# Designing an antibody Fv against a Sulfolobus conjugative plasmid protein

This site, on a conserved conjugative plasmid protein from Sulfolobus acidocaldarius, poses a problem of mixed chemistry. Arginines lie among glutamates and hydrophobic side chains, across helices, strands and a loop, so a binder must accommodate both charges while covering nonpolar surface. All complexes here are modelled, and the binding outcomes drawn from them are predictions rather than measurements.

Target: MSRLVIEMSIRHKELSEIEQRVLRFLLKNDGTALSDIIEKTRSSPNSVTSALRELIEVGLVEERREEVFPRRRFLYLTGKGKVVAKKLDEIYSLLEN

Starting design: VH: EVQLVESGGGLVQPGGSLRLSCAASGFTFSNIYLDWVRQAPGKGLEWVADVNFDSGNAIYNQRFKGRFTLSVDRSKNTLYLQMNSLRAEDTAVYYCARSTTFLAAFDYWGQGTLVTVSS VL: DIQMTQSPSSLSASVGDRVTITCKASQDIIVELAWYQQKPGKAPKLLIYSAFILQTGVPSRFSGSGSGTDFTLTISSLQPEDFATYYCQQDDYQPYTFGQGTKVEIK

Structure prediction before any mutation:
């Protein structure tokens, strides 16, 4: 089995707890800055940054820059990201009942 | 392969003008920012301006307001820096650099083009 | 503007040494900090972004740490090709600003 095929077989994605938390936060707060995500999820800067990098890599989150000075960066759910985040909210809703 | 190739540097007298070019290749237009960063001889790095390569939206370091203008020719994948009213302190190597929407840091740089402003 | 202050301005070291360079931002930039290496006559090369993430193709002896205002670049075992000038850069707010540089020289 080639290294590429092995890597593809291992690449079944489970969302980590912080990744799920970020997705659910963005569902209600689309287009927010990294600092707000860190503060509102009560998480470390490193864990949120690593989670966002992974979520962008798998196509659930995207980052956009504003078109005015000082060109701040904001995080958004993609179309796929919104679907996943909504499913997560449904699961957690059921767990709360 | 991502490539950025600067050109247009040279010797110019104070008060003169130059237009620098940055020819870009090896990537798509979407979510790409191109910047000019300069370095005076023996000195550190100074950010000049950026442009969203897709939209042409440009933002300038206020220090250069009114003297420097960016433009993009998407048909040639080329960023231009028009420099007017040049001064001796504008003497530097001018680098073209790339960033992306998530990675605002400059992951690719050209080799730079030297601008010398001297009598 | 966000001011970036590096320490030291220069240092002398031997191959195999552990080297530590610090960078201080004048305000909280979270993790929005990059480290670059520049050799004479060459363009800067990105080493670290987001304070702690290693750029692809950069040797693992390079590492970054810090958040907020205080940041560190560490070279765990200096190699001959690591003698260069190192710059930090904040990418939180425009204008993007660089530290003054740290020159790492052969002892």
């Amino acid at each position: 089995m080639s290294r590429l095929v092995i890597e593809m077989s291992i690449r079944h994605k489970e969302l980590s707890e912080i990744e799920q938390r970020v997705l659910r936060f963005l569902l209600k707060n689309d287009g927010t800055a990294l600092s707000d995500i860190i503060e509102k999820t009560r998480s470390s800067p490193n864990s949120v940054t690593s989670a966002l990098r992974e979520l962008i890599e798998v196509g659930l989150v995207e980052e956009r820059r504003e078109e005015v000075f000082p060109r701040r960066r904001f995080l958004y759910l993609t179309g796929k990201g919104k679907v996943v985040a909504k499913k997560l909210d449904e699961i957690y809703s059921l767990l709360e009942n | 392969e991502v490539q950025l190739v600067e050109s247009g540097g040279g010797l110019v007298q104070p008060g003169g003008s130059l237009r620098l070019s940055c020819a870009a290749s090896g990537f798509t237009f979407s979510n790409i920012y191109l910047d000019w960063v300069r370095q005076a001889p023996g000195k550190g790095l100074e950010w000049v301006a950026d442009v969203n390569f897709d939209s042409g939206n440009a933002i300038y370091n206020q220090r250069f307001k009114g003297r420097f203008t960016l433009s993009v020719d998407r048909s040639k994948n080329t960023l231009y820096l028009q420099m007017n009213s040049l001064r001796a302190e504008d003497t530097a190597v001018y680098y073209c650099a790339r960033s992306t929407t998530f990675l605002a840091a400059f992951d690719y740089w050209g080799q730079g083009t030297l601008v010398t402003v001297s009598s | 503007d966000i001011q970036m202050t590096q320490s030291p301005s220069s240092l002398s070291a031997s191959v195999g040494d552990r080297v530590t360079i610090t960078c201080k931002a004048s305000q909280d930039i979270i993790v929005e900090l990059a480290w670059y290496q520049q050799k004479p006559g060459k363009a800067p090369k990105l080493l670290i972004y987001s304070a702690f993430i290693l750029q692809t193709g950069v040797p693992s002896r390079f590492s970054g740490s810090g958040s907020g205002t205080d940041f560190t670049l560490t070279i765990s075992s200096l190699q001959p090709e690591d003698f260069a000038t190192y710059y930090c850069q904040q990418d939180d707010y425009q204008p993007y600003t660089f530290g003054q540089g740290t020159k790492v020289e052969i002892k």

Binder residues are marked HC (heavy chain) or LC (light chain) and numbered sequentially along each chain; unmarked residues belong to the target. Each design mutates the running best, initially the starting design.

## 1. HC L103G

Predicted affinity for the HC L103G variant goes up. In CDR-H3, the leucine only grazes E63, whereas the glycine backbone hydrogen-bonds to E63 and R65, although HC T100 loses its backbone bond to R65. Removing the side chain probably lets the loop approach this strand more closely. This design becomes the running best.

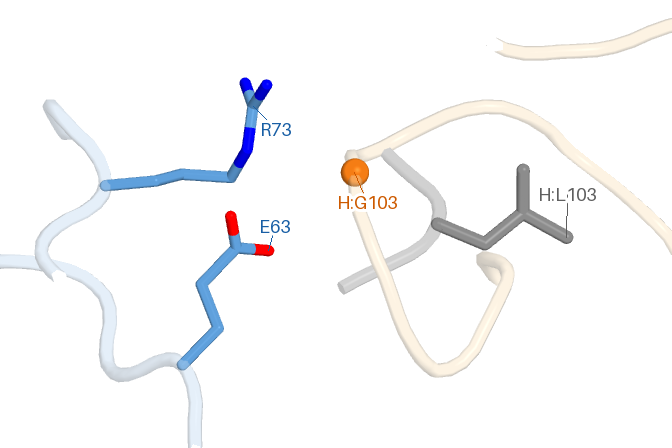
HC L103G beside E63 and R73, with the old side chain gray, the new one orange and target residues blue. Only one of the repeated predictions is pictured each time, with dashes for its possible hydrogen bonds; the text goes by what most predictions agree on, which may be fewer bonds.

## 2. HC G103K, LC I30F, LC Y49R

Between the running best and the HC G103K, LC I30F, LC Y49R variant, the predicted better binder is the running best, by far. The lysine keeps the backbone bonds but sits near R73, and the new framework arginine approaches R53. LC F30 touches S35 as isoleucine did. Charge repulsion is a plausible cause.

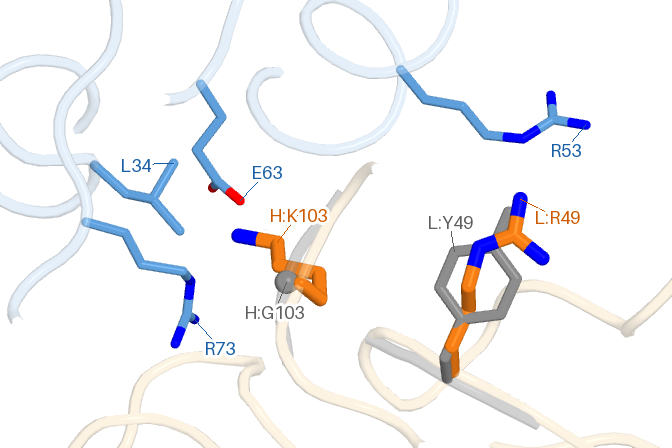
HC G103K and LC Y49R with L34, R53, E63 and R73.

## 3. HC S99Y, LC P95N

In this binder, HC S99Y with LC P95N sharply reduces predicted binding. In the two CDR3 loops, the serine hydrogen-bonds to R65 and the proline rests against F69. The variant has no reliable placement; crowding by tyrosine or loss of proline's rigidity could be responsible.

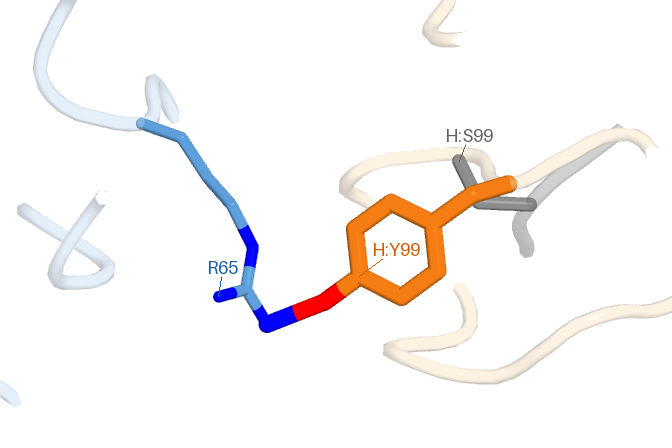
HC S99Y near R65.

## 4. HC I59W, HC G103R, LC P95V

Predicted affinity for the HC I59W, HC G103R, LC P95V variant falls steeply. The CDR-H2 tryptophan adds E67 to isoleucine's contacts with V68, F69 and R71, but HC D50 and HC N57 lose some contact with R71. The arginine trades glycine's backbone bonds for a salt bridge to E63 and lies near the like-charged R73. Valine lets go of F69. The blame cannot be apportioned.

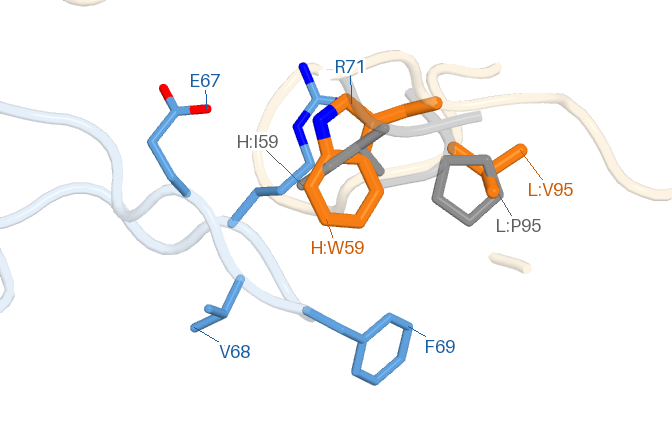
HC I59W and LC P95V with E67, V68, F69 and R71.

## 5. LC V31H, LC E32F, LC Q94Y

Set against LC V31H, LC E32F and LC Q94Y together, the running best is predicted to bind much better. Three rings replace residues that touch T49, form a salt bridge with R73 and lie along F69, P70 and R71, respectively. The resulting complex is uncertain, perhaps because of the added bulk.

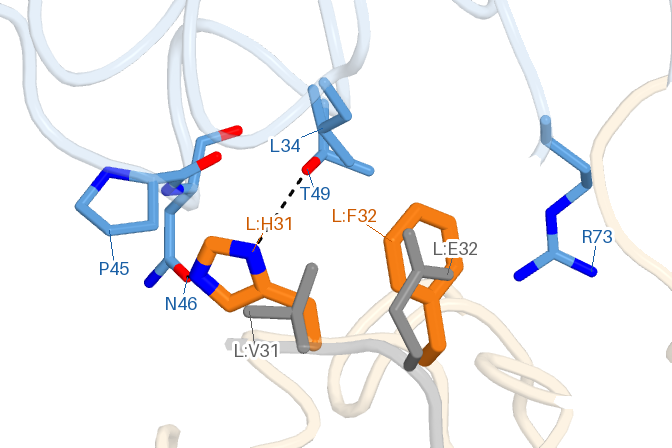
LC V31H and LC E32F with L34, P45, N46, T49 and R73.

## 6. HC S55D, HC A104P, LC F52W

Combining HC S55D, HC A104P and LC F52W greatly weakens modelled binding. Aspartate puts negative charge beside E67, which serine only brushed. Proline loses alanine's slight contacts and may distort CDR-H3, since HC G103 loses both backbone bonds. The CDR-L2 tryptophan hydrogen-bonds to N46 and shifts from T49 to S50, without rescuing the design.

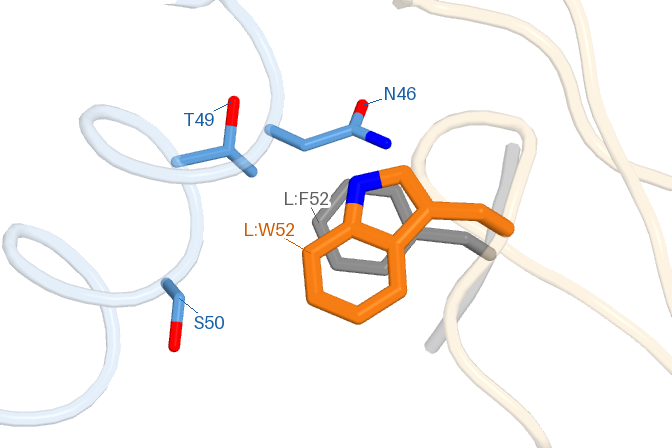
LC F52W with N46, T49 and S50.

## 7. HC Y33Q

Predicted affinity for the HC Y33Q variant drops sharply. Like the CDR-H1 tyrosine, glutamine lies against R65 and R71, and it adds a hydrogen bond to R71. However, HC G103 loses its bond to R65 and HC F102 leaves E63. An aromatic face probably suits these flat, cationic arginine groups better than an extra polar contact does.

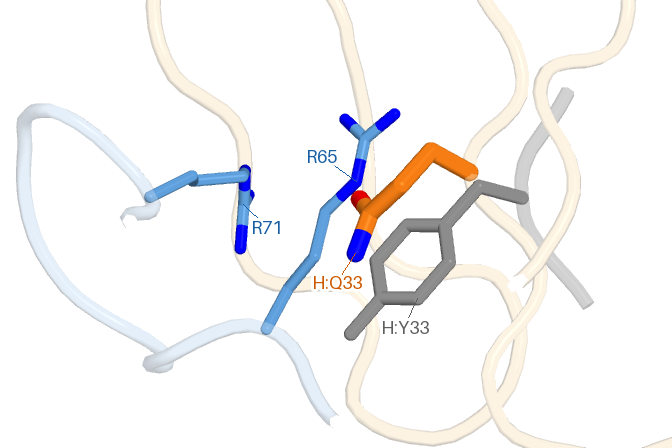
HC Y33Q with R65 and R71.

## 8. LC V31I

Of the running best and the LC V31I variant, the predicted better binder is the running best. The longer CDR-L1 side chain keeps T49 and reaches L34, but HC F102 loses contact with R53. Even one extra carbon may shift how the Fv sits on the helices.

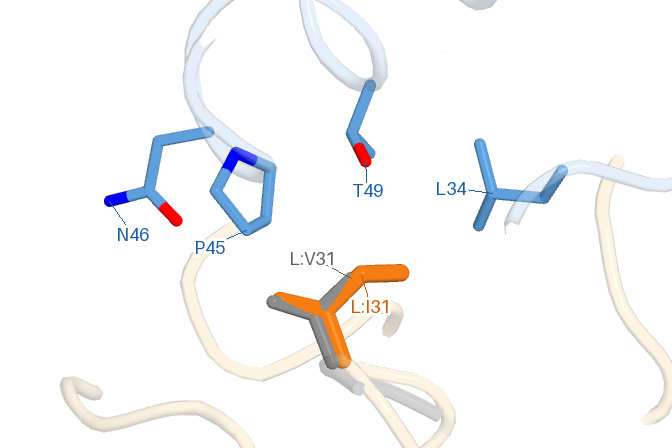
LC V31I with L34, P45, N46 and T49.

## 9. HC I59E, LC P95M

In this binder, HC I59E with LC P95M strongly reduces predicted binding. Both original residues touch F69, and the isoleucine also covers V68 and R71. No dependable complex emerges, but a carboxylate seems a poor partner for this largely nonpolar loop tip.

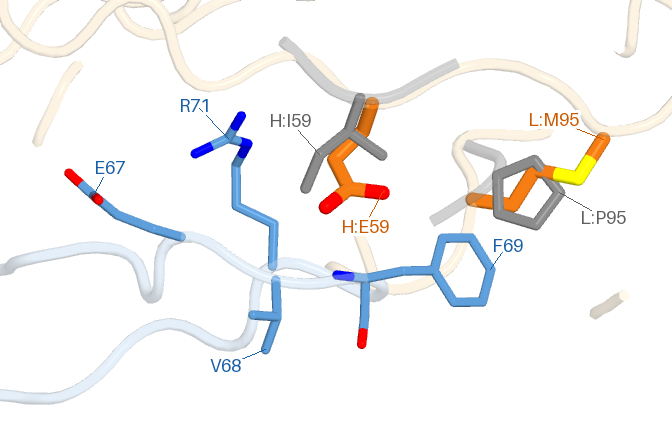
HC I59E and LC P95M, laid onto the earlier design's pose, with E67, V68, F69 and R71.

## 10. LC Y93E, LC Q94D

Predicted affinity for the LC Y93E, LC Q94D variant goes far down. In CDR-L3, the tyrosine meets P70 and R72, while the glutamine lines F69 to R71 and makes a backbone-to-backbone bond with P70. The variant's position is unresolved. Despite the nearby arginines, two acids probably cover F69 and P70 poorly.

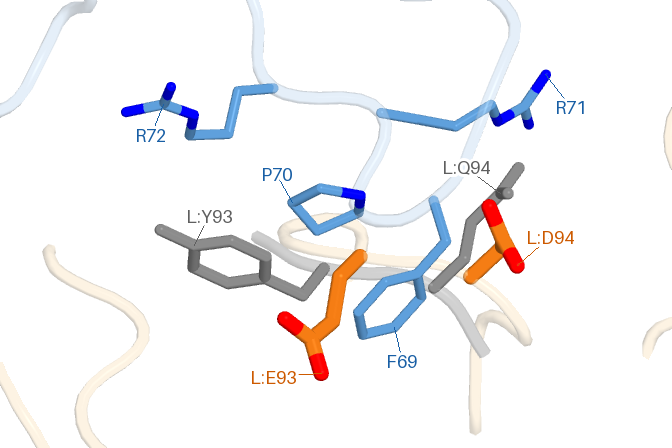
LC Y93E and LC Q94D with F69, P70, R71 and R72.

## 11. HC Y33Q, LC F52W, LC D91Y

Compared with the HC Y33Q, LC F52W, LC D91Y variant, the running best is the far stronger binder in prediction. The mutations alter residues facing R65 and R71, N46 and T49, and R73, respectively, and leave no trustworthy arrangement. HC Y33Q is already costly alone, so little can be inferred about the other two.

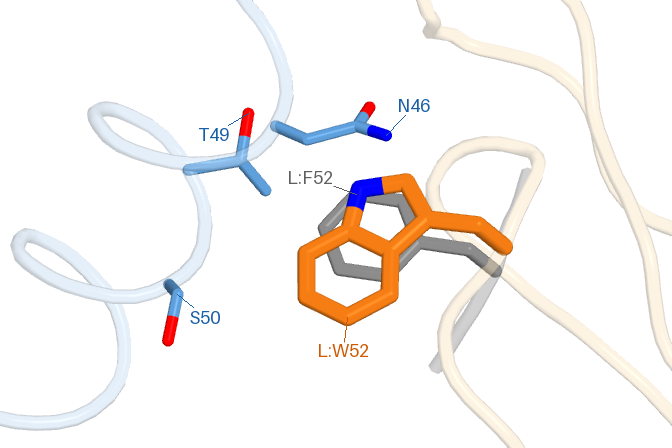
LC F52W with N46, T49 and S50.

## 12. HC F102A

In this binder, HC F102A reduces predicted binding. The CDR-H3 ring spans T49, L52, R53, I56 and E63, whereas alanine just skims E63. The loss probably reflects nonpolar helix surface left uncovered.

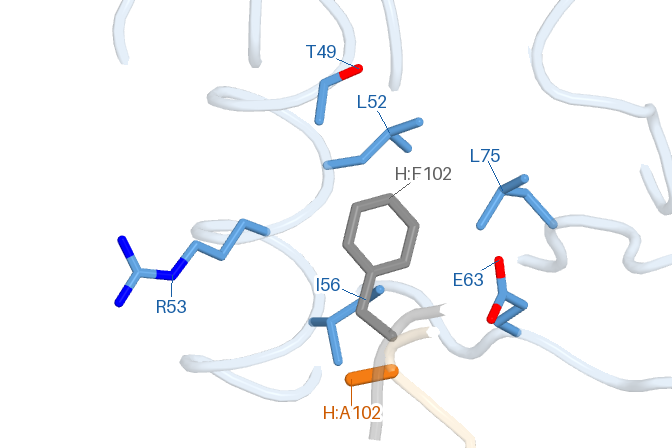
HC F102A with T49, L52, R53, I56, E63 and L75.

## 13. HC F102L, LC V31L

Predicted affinity for the HC F102L, LC V31L variant goes down. HC L102 retains only R53 and I56 from the ring's footprint, and LC L31 moves from T49 to P45 and N46. Either could contribute, as both positions also suffer when mutated alone to alanine and isoleucine, respectively.

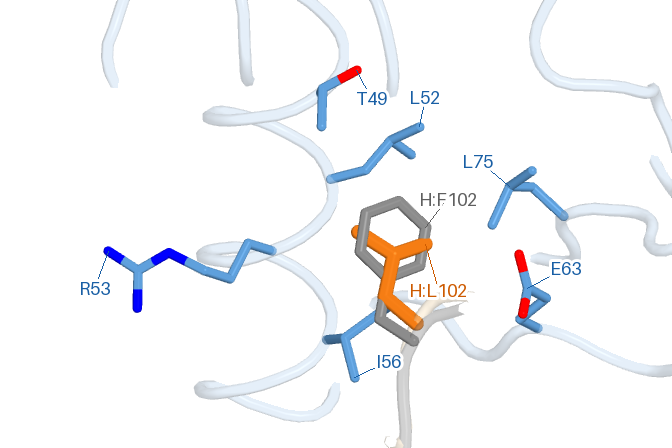
HC F102L with T49, L52, R53, I56, E63 and L75.

## 14. HC Y33E, HC A104Q, LC I30K

Between the running best and the HC Y33E, HC A104Q, LC I30K variant, predicted binding heavily favors the running best. The mutations remove the ring against R65 and R71, enlarge a residue near R65 and R73, and put charge where isoleucine meets S35. The variant cannot be placed reliably, though losing the tyrosine is a likely contributor.

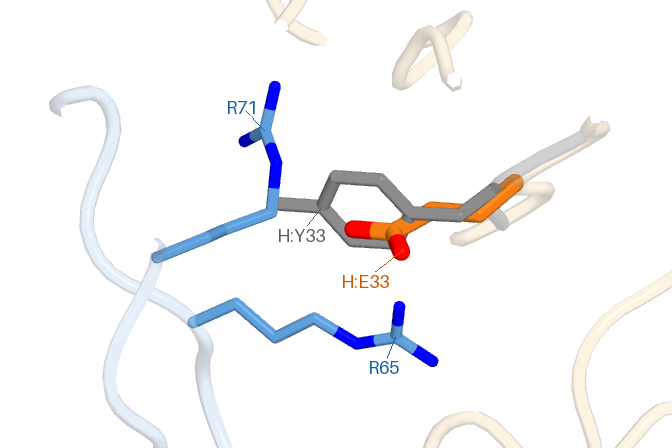
HC Y33E, laid onto the earlier design's pose, with R65 and R71.

## 15. HC T101R, LC D92L

In this binder, HC T101R with LC D92L boosts predicted binding. The CDR-H3 arginine lightly touches E63, as threonine did, and also I56. The CDR-L3 leucine, like the aspartate, only brushes R73. These contacts do not explain the gain. Both mutations carry forward into the new running best.

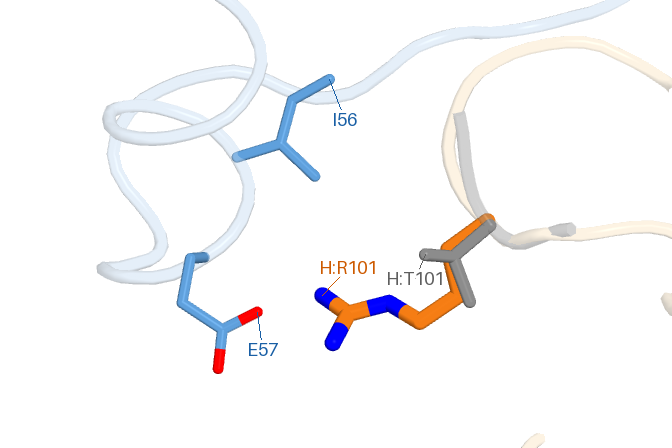
HC T101R with I56 and E57.

## 16. LC V31T, LC E32S, LC Y93L

Predicted affinity for the LC V31T, LC E32S, LC Y93L variant rises. Threonine, about the size of valine, keeps T49, hydrogen-bonds to it and adds P45. Serine gives up the R73 salt bridge, and leucine keeps P70 but loses R72. LC I30 gains L34, LC F52 gains S50, and HC T100 regains its R65 bond. Smaller side chains may allow a closer fit, though no mutation is isolated. All three join the running best.

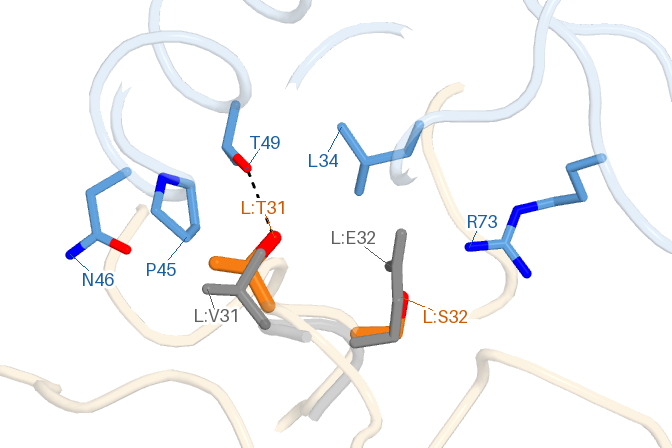
LC V31T and LC E32S with L34, P45, N46, T49 and R73.

## 17. HC D50Y, LC Q94M, LC P95M

Of the running best and the HC D50Y, LC Q94M, LC P95M variant, the running best is expected to bind far better. The mutations remove the CDR-H2 salt bridge to R71 and replace both CDR-L3 residues against F69. The model settles on no clear geometry, plausibly because the grip on this target loop is disrupted from both sides.

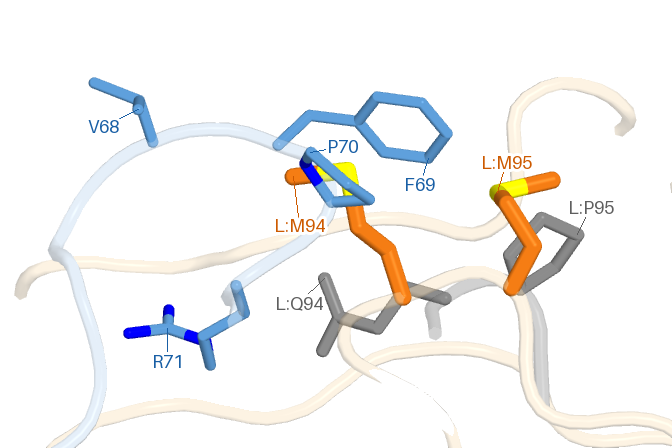
LC Q94M and LC P95M, laid onto the earlier design's pose, with V68, F69, P70 and R71.

## The resulting Fv

Design 16 is the best overall, with a confidently modelled interface and predicted binding far better than the starting design's. It carries HC T101R, HC L103G, LC V31T, LC E32S, LC D92L and LC Y93L.

Sequence: VH: EVQLVESGGGLVQPGGSLRLSCAASGFTFSNIYLDWVRQAPGKGLEWVADVNFDSGNAIYNQRFKGRFTLSVDRSKNTLYLQMNSLRAEDTAVYYCARSTRFGAAFDYWGQGTLVTVSS VL: DIQMTQSPSSLSASVGDRVTITCKASQDIITSLAWYQQKPGKAPKLLIYSAFILQTGVPSRFSGSGSGTDFTLTISSLQPEDFATYYCQQDLLQPYTFGQGTKVEIK

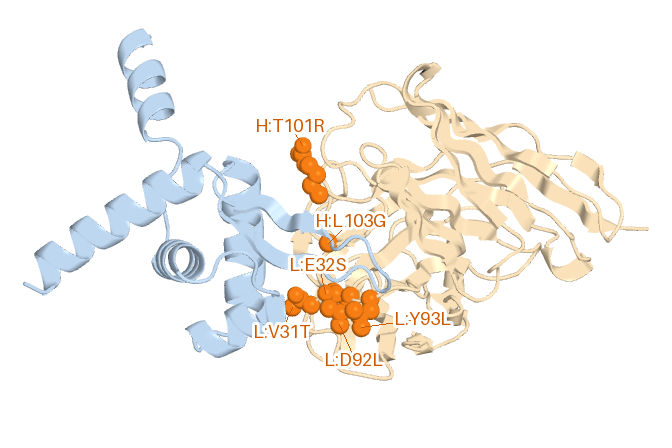
The final complex, with the target pale blue, the binder pale orange and side chains that differ from the start as orange spheres.

## What this target wants

The predictions favor aromatic rings at HC Y33, against R65 and R71, and at HC F102, over the helix around I56. They favor glycine at HC 103, with its backbone bonded to E63 and R65, and a compact residue at LC 31, where threonine bonds to T49.

The best design holds the target loop with nonpolar HC I59 and LC P95, hydrogen bonds from HC N57 and LC Q94, and the HC D50 salt bridge to R71. LC D91 pairs with R73, while the LC E32 salt bridge proves dispensable in design 16.

The predictions disfavor positive charge facing R53 or R73, acids near E67, F69 or P70, extra bulk at LC 31, and replacing LC Q94 or LC P95. Apart from LC 31, these warnings rest on combined mutations and are less certain.